# Fitting an antibody to a charged face of CutA

This site on the divalent-cation tolerance protein CutA poses a problem of mixed chemistry. Its helices and loops place acidic and basic side chains close together, with small nonpolar patches between them. A binder that pairs with one charge risks repelling its neighbor, and covering a nonpolar patch can strip water from charges nearby.

Target sequence: MSARLVVLCASNSEEEARRIARAVVGKQLAACVNIVPGATSIYRWEGAIEEASEWLLLMKTTAAAYPHLEREIRALHSYSVPEIIALPIERGAESYLSWMDAGTVTGDAT

Starting antibody Fv: VH: QVQLVQSGAEVKKPGASVKVSCKASGYTFTKYYMHWVRQAPGQGLEWMGYIYPQDDFTKYNEKFKGKATMTSDTSASTAYMELSSLRSDDTAVYYCARRGTLIYTLDYWGQGTTVTVSS VL: DIVMTQSPSTLSASVGDRVTITCKASQSIRDELAWYQQKPGKAPKLLISDASKLQSGVPSRFSGSGSGTEFTLTISSLQPDDFATYFCQQQYEPPYTFGQGTKLEIK

Here is the predicted structure of the unmutated complex.
């Protein structure tokens, strides 16, 4: 069984967030995506402190699907350096974890 | 078998526009990105952008924003690219090419459409 | 934009030769690189995906290797049908840029 992951991704618009979410779920690269509005991002960029309002995507997926998930996000994302990071799911309800496994691709497609 | 058939060659004057078509067959049109690539005479390949026919989302190479407009007609399984305000340096062969779903390469190409812009 | 630089720009070789073409990316693209063959007046044809995966129907004398920033396409024993222009393309992020091409000519 593949390790289970939560992937964090930030988007600068709800439309982009929804597009990414629908694409990755539709292609079974993630079992589920939560879109959370109202994130304030503060970061250093080219020597200045920047601030932006963003939508946070929490993507539930597996290690087997992750490489394809990341590639799809990069194809659709507006940022040149998009936030795409994965955290392992240490524990979860068994029925939900099984549902995640069933809802994601199991390896490289041909 | 996957096949991409493009519209025929075009000769245009500067300032005109042209719309190139790319008819797809042999696969589910809405499930695959369609890319456009140009090749000026004697030159290399240059990526112009793509359209995802499922929702008509487009992404353009910044160089071609305002020059190229990509659309699709899902009922006809056909992608289109319109070039506006043509100049002589728009003379090129224009290819459509399909991207695979999980193999992220351009696996099938149209035969190309030659657009010639001359006064 | 990720700049893809091919070398050499032109290569002269004889049938039976082993030929190597190099492609260099200006930043890491992992293994997300494709190789294409193009003959005059024809559309490009996919040879290699993901740096090393041979496309179905492509002769086994073609092989690809590399990751990160440096990649090679190798033709182990050149055949008459192999004289063409070869392009690499990064598939890592838009704009999906091509190398400038390598023209492989008969010596």
């Amino acid at each position: 069984m593949s390790a289970r992951l939560v992937v964090l991704c930030a988007s600068n618009s709800e439309e982009e967030a929804r597009r990414i979410a629908r694409a990755v779920v539709g292609k079974q690269l993630a079992a589920c995506v939560n879109i959370v509005p109202g994130a304030t991002s503060i970061y250093r960029w080219e020597g200045a402190i920047e601030e932006a309002s963003e939508w946070l995507l929490l993507m539930k997926t597996t290690a087997a699907a992750y490489p394809h998930l990341e590639r799809e996000i990069r194809a659709l994302h507006s940022y040149s350096v998009p936030e795409i990071i994965a955290l392992p799911i240490e524990r979860g309800a068994e029925s939900y974890l099984s549902w995640m496994d069933a809802g994601t691709v199991t390896g490289d497609a041909t | 078998q996957v096949q991409l058939v493009q519209s025929g060659a075009e000769v245009k004057k500067p300032g005109a526009s042209v719309k190139v078509s790319c008819k797809a067959s042999g696969y589910t049109f809405t499930k695959y990105y369609m890319h456009w690539v140009r090749q000026a005479p004697g030159q290399g390949l240059e990526w112009m952008g793509y359209i995802y026919p499922q929702d008509d989302f487009t992404k353009y190479n910044e160089k071609f924003k305002g020059k190229a407009t990509m659309t699709s007609d899902t009922s006809a399984s056909t992608a289109y690219m319109e070039l506006s305000s043509l100049r002589s340096d728009d003379t090129a062969v224009y290819y459509c090419a399909r991207r695979g779903t999980l193999i992220y390469t351009l696996d099938y190409w149209g035969q190309g459409t030659t657009v010639t812009v001359s006064s | 934009d990720i700049v893809m630089t091919q070398s050499p720009s032109t290569l002269s070789a004889s049938v039976g030769d082993r030929v190597t073409i190099t492609c260099k990316a200006s930043q890491s693209i992992r293994d997300e690189l494709a190789w294409y063959q193009q003959k005059p007046g024809k559309a490009p044809k996919l040879l290699i995906s993901d740096a090393s995966k041979l496309q179905s129907g492509v002769p086994s004398r073609f092989s690809g290797s590399g990751s990160g920033t440096e990649f090679t396409l190798t033709i182990s024993s050149l055949q008459p049908d192999d004289f063409a222009t070869y392009f690499c393309q990064q598939q890592y992020e838009p704009p999906y840029t091509f190398g400038q091409g390598t023209k492989l000519e008969i010596k």

H: and L: mark the binder's heavy and light chains, and unprefixed residues belong to CutA. Numbering runs sequentially along each chain. All structures and binding effects here are computed predictions, not measurements. Each design modifies the best one so far, called the working design.

1. For the L:R30K variant, predicted binding is about the same. Lysine in this CDR-L1 position keeps arginine's salt bridge to E70 and its uncomfortable proximity to the positive R74. The electrostatic compromise appears unchanged, and the starting Fv remains the working design.

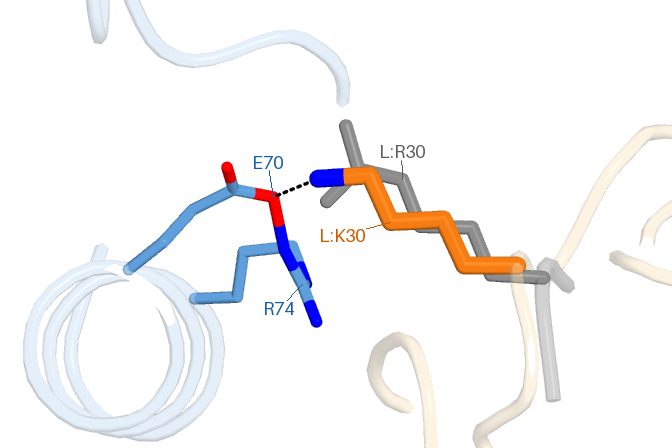
L:R30K beside E70 and R74, with the old side chain gray, the new one orange and target residues blue. Only one of the repeated predictions is pictured each time, with dashes for its possible hydrogen bonds; some don't hold up in repeat predictions, and the text doesn't count them.

2. In this binder, H:Y33W + H:F57V + L:D50N sharply reduces predicted binding. Originally, H:Y33 hydrogen-bonds to E72, H:F57 rests against R19 and L76, and L:D50 pairs with R71. The variant cannot be placed reliably on CutA, so no new contacts explain the loss. The changes are dropped.

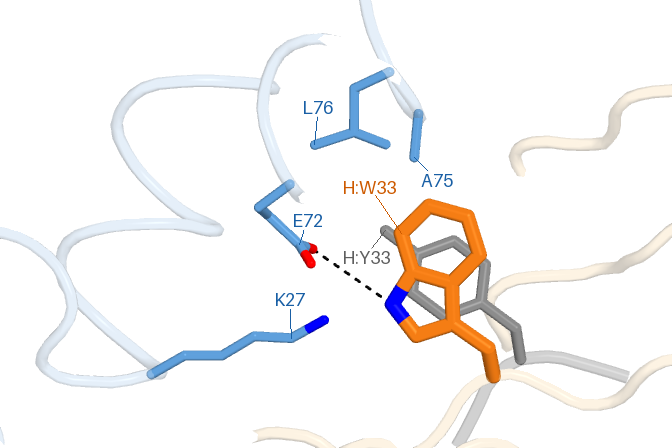
H:Y33W with K27, E72, A75 and L76.

3. According to the structural model, H:L102F + L:E93K increases binding. In CDR-H3, phenylalanine keeps leucine's contact with H68 but not with A109. In CDR-L3, lysine hydrogen-bonds to the backbone of S80, which glutamate only grazed. Either change could be responsible, and both enter the working design, although H:Y104 loses its bond to E72.

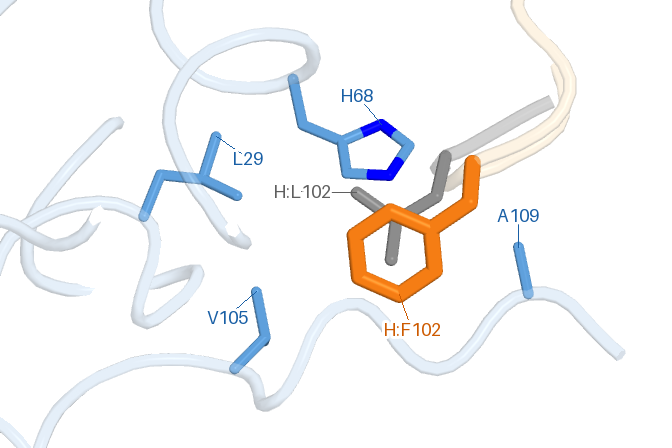
H:L102F among L29, H68, V105 and A109.

4. The L:E32Y variant is predicted to bind far worse and is discarded. The CDR-L1 glutamate forms salt bridges with R71 and R74, whereas tyrosine leaves the binding geometry uncertain. Lost charge, a ring too bulky for the space by these arginines, or both could be the cause.

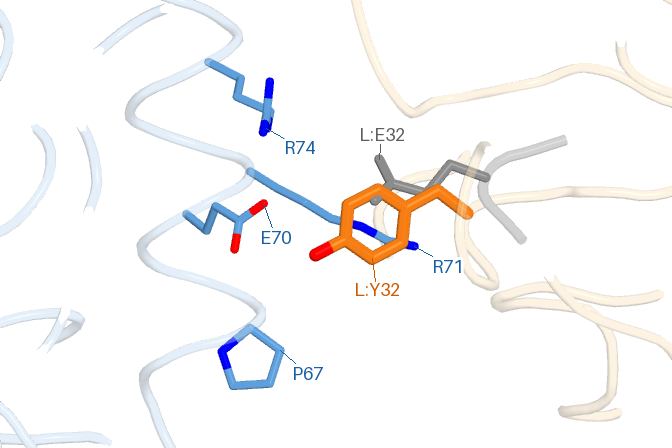
L:E32Y near E70, R71 and R74.

5. Combining H:K59I + H:Y104F + L:E32Y greatly reduces modelled binding. The heavy-chain changes remove groups that hydrogen-bond to the backbones of H77 and H68, respectively, and no dependable structure emerges. Since L:E32Y is so damaging alone, this says little about its companions. None is kept.

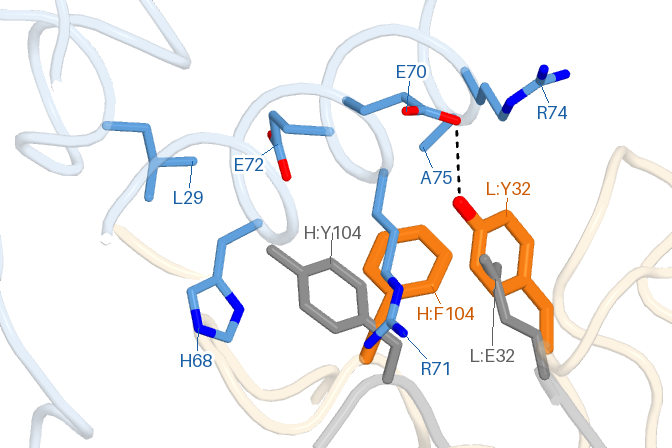
H:Y104F and L:E32Y with H68, R71, E72 and R74.

6. The model finds that H:D55W + H:Y104W + L:R30N leaves binding essentially unaffected. H:W55 lies against R22, where aspartate only brushed R19. H:W104 gives up tyrosine's H68 contacts and covers R71, E72 and A75. L:N30 sheds both the attraction to E70 and the repulsion from R74. These trades may cancel, and the working design stands.

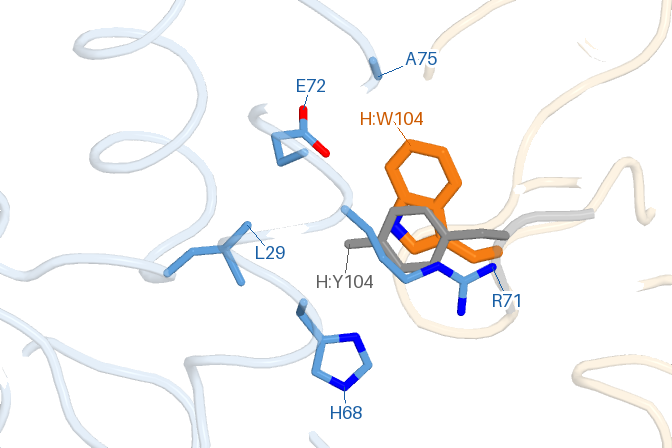
H:Y104W beside H68, R71, E72 and A75.

7. For H:Y50F + H:Y104A, the predicted interface is better, and both changes are kept. H:F50 lacks the hydroxyl that bonded to the A75 backbone, while H:A104 retains contact with R71 but leaves H68. The antibody shifts, bringing H:V2 onto T110 and H:K31 onto K27, and parting H:R99 from K27 and E72. Removing a large CDR-H3 ring plausibly permits this new seating, though that change is not tested alone.

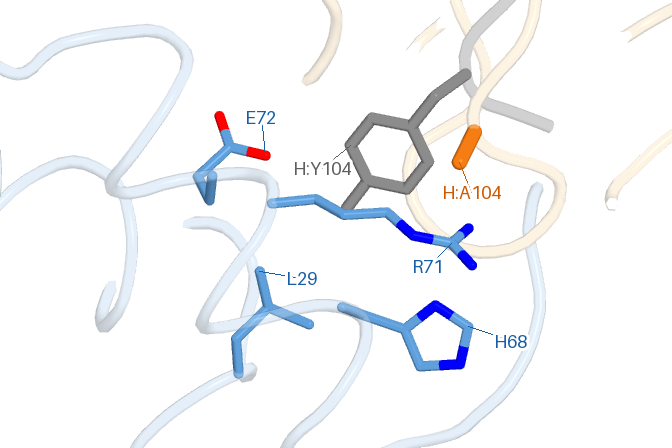
H:Y104A with L29, H68, R71 and E72.

8. In this binder, H:K31T + H:Y33D + L:R30N boosts predicted binding. In CDR-H1, H:T31 loosens its hold on K27, while H:D33 trades tyrosine's packing and E72 hydrogen bond for a salt bridge to that lysine. L:N30 again gives up its mixed charge interactions. The new bridge may outweigh placing aspartate near the acidic E72, but the credit cannot be divided. All three carry forward.

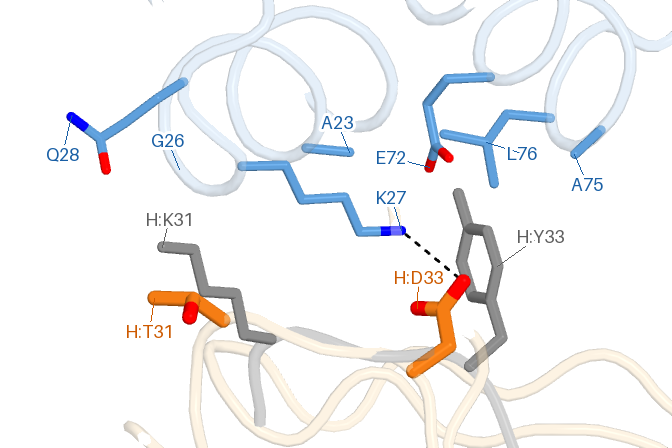
H:Y33D and H:K31T near G26, K27, E72 and L76.

9. According to the model, the reversions H:D33Y + H:F102L + H:A104Y decrease binding. The restored tyrosines hydrogen-bond to E72, but the K27 bridge disappears, as does the packing of H:F102 along V105 to G107. The antibody shifts, and H:V2 and H:Y32 lose contacts with CutA's C-terminal tail. The recovered helix contacts seem a poor exchange, so the reversions are dropped.

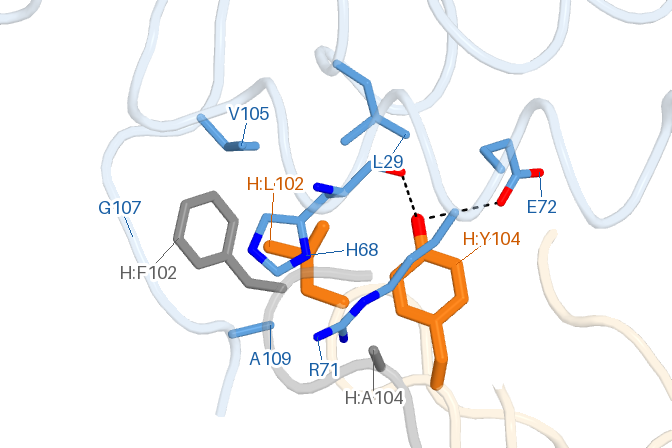
H:F102L and H:A104Y among H68, R71, E72, V105 and A109.

10. The H:T105A variant is expected to bind better and becomes the working design. Neither side chain touches CutA consistently, so the effect is probably indirect, perhaps through the shape of CDR-H3. Elsewhere, H:Y32 gains a hydrogen bond to D108, H:F50 meets L76, and H:K59 bonds to the A75 backbone, while L:E32 and L:D50 lose their bridges to R71.

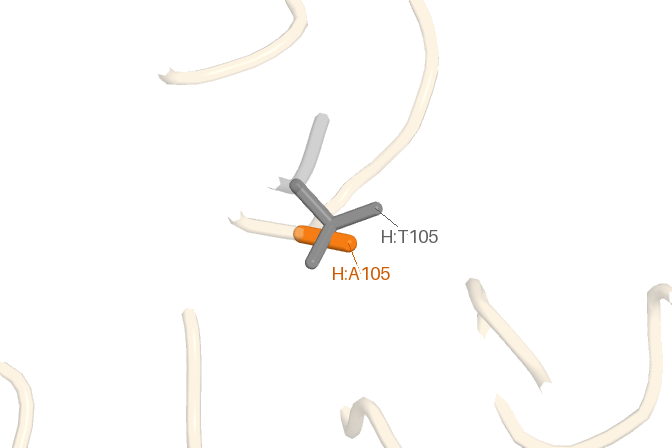
H:T105A, with no target residue near enough to draw.

11. Introducing H:K59M + L:P94L reduces computed binding. Methionine cannot donate lysine's hydrogen bond to the A75 backbone, while leucine contacts A75 as proline did. H:F50 leaves L76, and H:T101 loses its backbone bond to R71. The light chain's bridges to R71 return but apparently do not compensate, and neither change is kept.

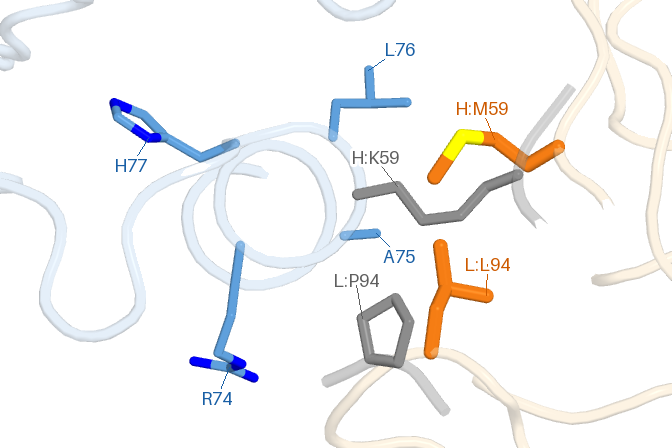
H:K59M and L:P94L along R74, A75, L76 and H77.

12. In the model, H:Y52Q + L:E32Q leaves binding about where it was, and is not adopted. H:Q52 exchanges ring packing against A23 and K27 for an E72 hydrogen bond and L76 contact. L:Q32 loses the R74 bridge and only skims the arginines. Unless H:Q52 masks a loss, this suggests that tyrosine's bulk mattered more in design 4 than the missing charge.

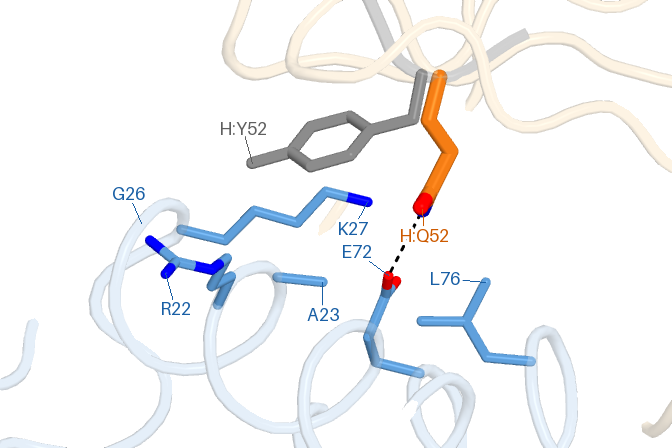
H:Y52Q among A23, K27, E72 and L76.

13. For H:F50Y + H:F57Y, predicted binding is much the same. In CDR-H2, H:Y50 sits more loosely against L76, while H:Y57 preserves the packing against R19 and L76. Tolerance of the restored H:Y50 hydroxyl hints that H:Y104A drove the gain in design 7. The working design keeps its phenylalanines.

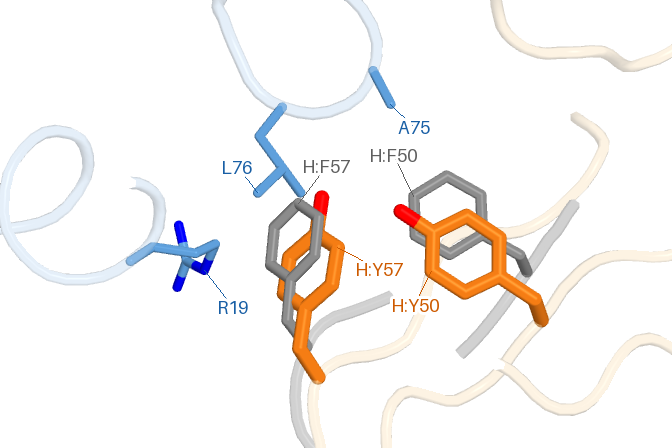
H:F57Y and H:F50Y beside R19, A75 and L76.

14. In this binder, H:D33Y + H:F57Y + H:F102L lowers predicted binding and is set aside. H:Y57 packs as before, but H:Y33 trades the K27 bridge for contacts with E72 and L76. H:L102 covers less of the tail and loses the backbone bond to D108. With H:A104 still present, the result points toward one or both of the reversions shared with design 9.

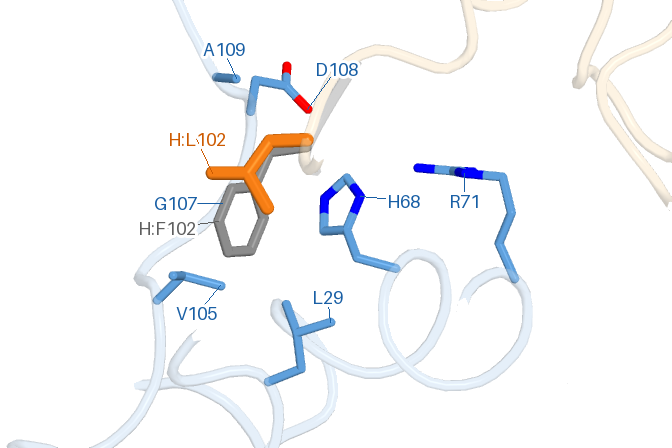
H:F102L with L29, H68, V105, G107 and D108.

15. According to the structural model, H:F57L leaves binding largely unaffected. Leucine takes over the ring's contacts with R19 and L76, suggesting that nonpolar surface suffices here without aromaticity. H:D55 gains a bridge to R22 as H:K59 loses its A75 bond, and the working design is unchanged.

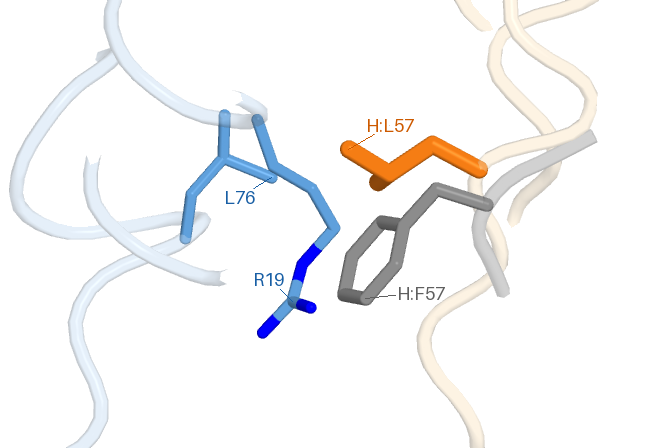
H:F57L next to R19 and L76.

16. The H:R99V + H:F102M variant is predicted to bind about equally well and is not carried forward. Valine withdraws from R71, removing both packing and charge repulsion. Methionine keeps phenylalanine's contacts with H68 and V105 to G107, plus the backbone bond to D108. Its long, flexible chain may fill this space better than branched leucine does.

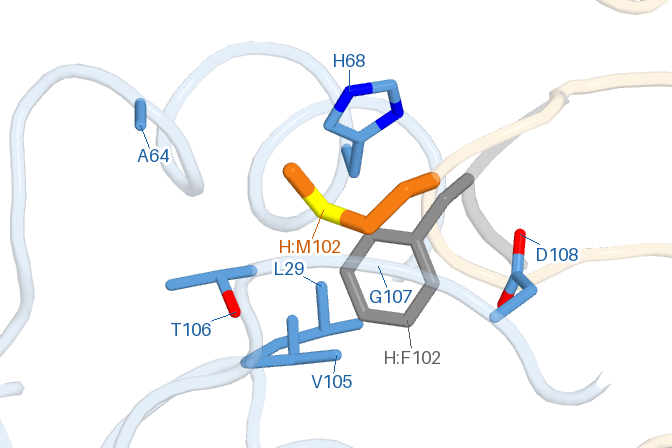
H:F102M among H68, V105, T106, G107 and D108.

17. Together, H:Y52R + H:F57E strongly reduces predicted binding and is rejected. H:R52 bridges to E72 and H:E57 to R19, but they give up packing against K27 and L76, respectively. H:F50 also leaves L76. The new ion pairs probably cannot repay the cost of dehydrating charges and uncovering a nonpolar patch, though neither change is isolated.

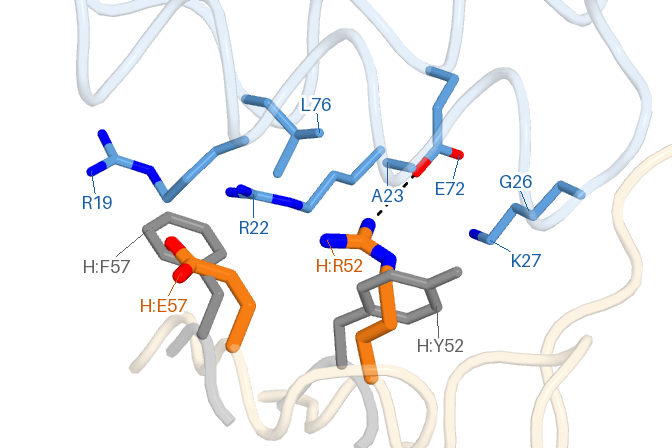
H:Y52R and H:F57E with R19, A23, K27, E72 and L76.

Design 10 is the best overall, with a confidently modelled interface and far better predicted binding than the start. It carries H:K31T + H:Y33D + H:Y50F + H:L102F + H:Y104A + H:T105A + L:R30N + L:E93K.

Final sequences: VH: QVQLVQSGAEVKKPGASVKVSCKASGYTFTTYDMHWVRQAPGQGLEWMGFIYPQDDFTKYNEKFKGKATMTSDTSASTAYMELSSLRSDDTAVYYCARRGTFIAALDYWGQGTTVTVSS VL: DIVMTQSPSTLSASVGDRVTITCKASQSINDELAWYQQKPGKAPKLLISDASKLQSGVPSRFSGSGSGTEFTLTISSLQPDDFATYFCQQQYKPPYTFGQGTKLEIK

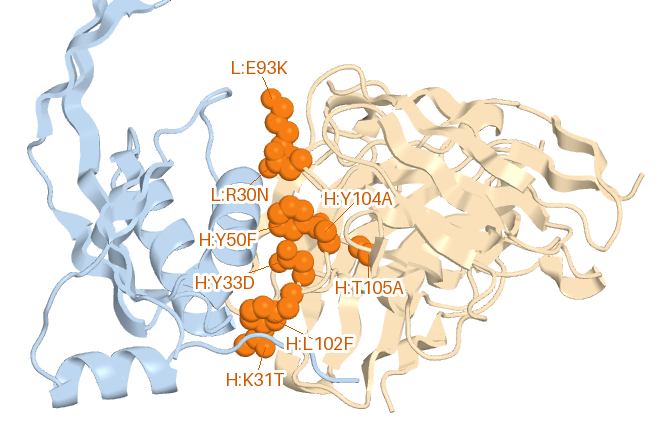
The final complex, with CutA pale blue, the binder pale orange and side chains that differ from the start as orange spheres.

The predictions favor a binder that holds CutA's tail as well as its helices. CDR-H3 does much of this: the backbone from H:T101 to H:I103 bonds to D108, and H:F102 packs among L29, H68 and the tail, supported by H:Y32 and H:V2. Phenylalanine or methionine suits H:102, and small side chains appear preferable at H:104 and H:105.

On the helices, the favored arrangement has an acid at H:33 facing K27, uncharged packing groups at H:50 and H:57 over L76, and L:E32 and L:Y92 against R74. The predictions argue against tyrosine at L:32, against restoring H:Y33 and H:L102 together, and against charging H:52 and H:57 at once. Even on this highly charged surface, extra salt bridges do not reliably improve modelled binding when they come at the expense of packing.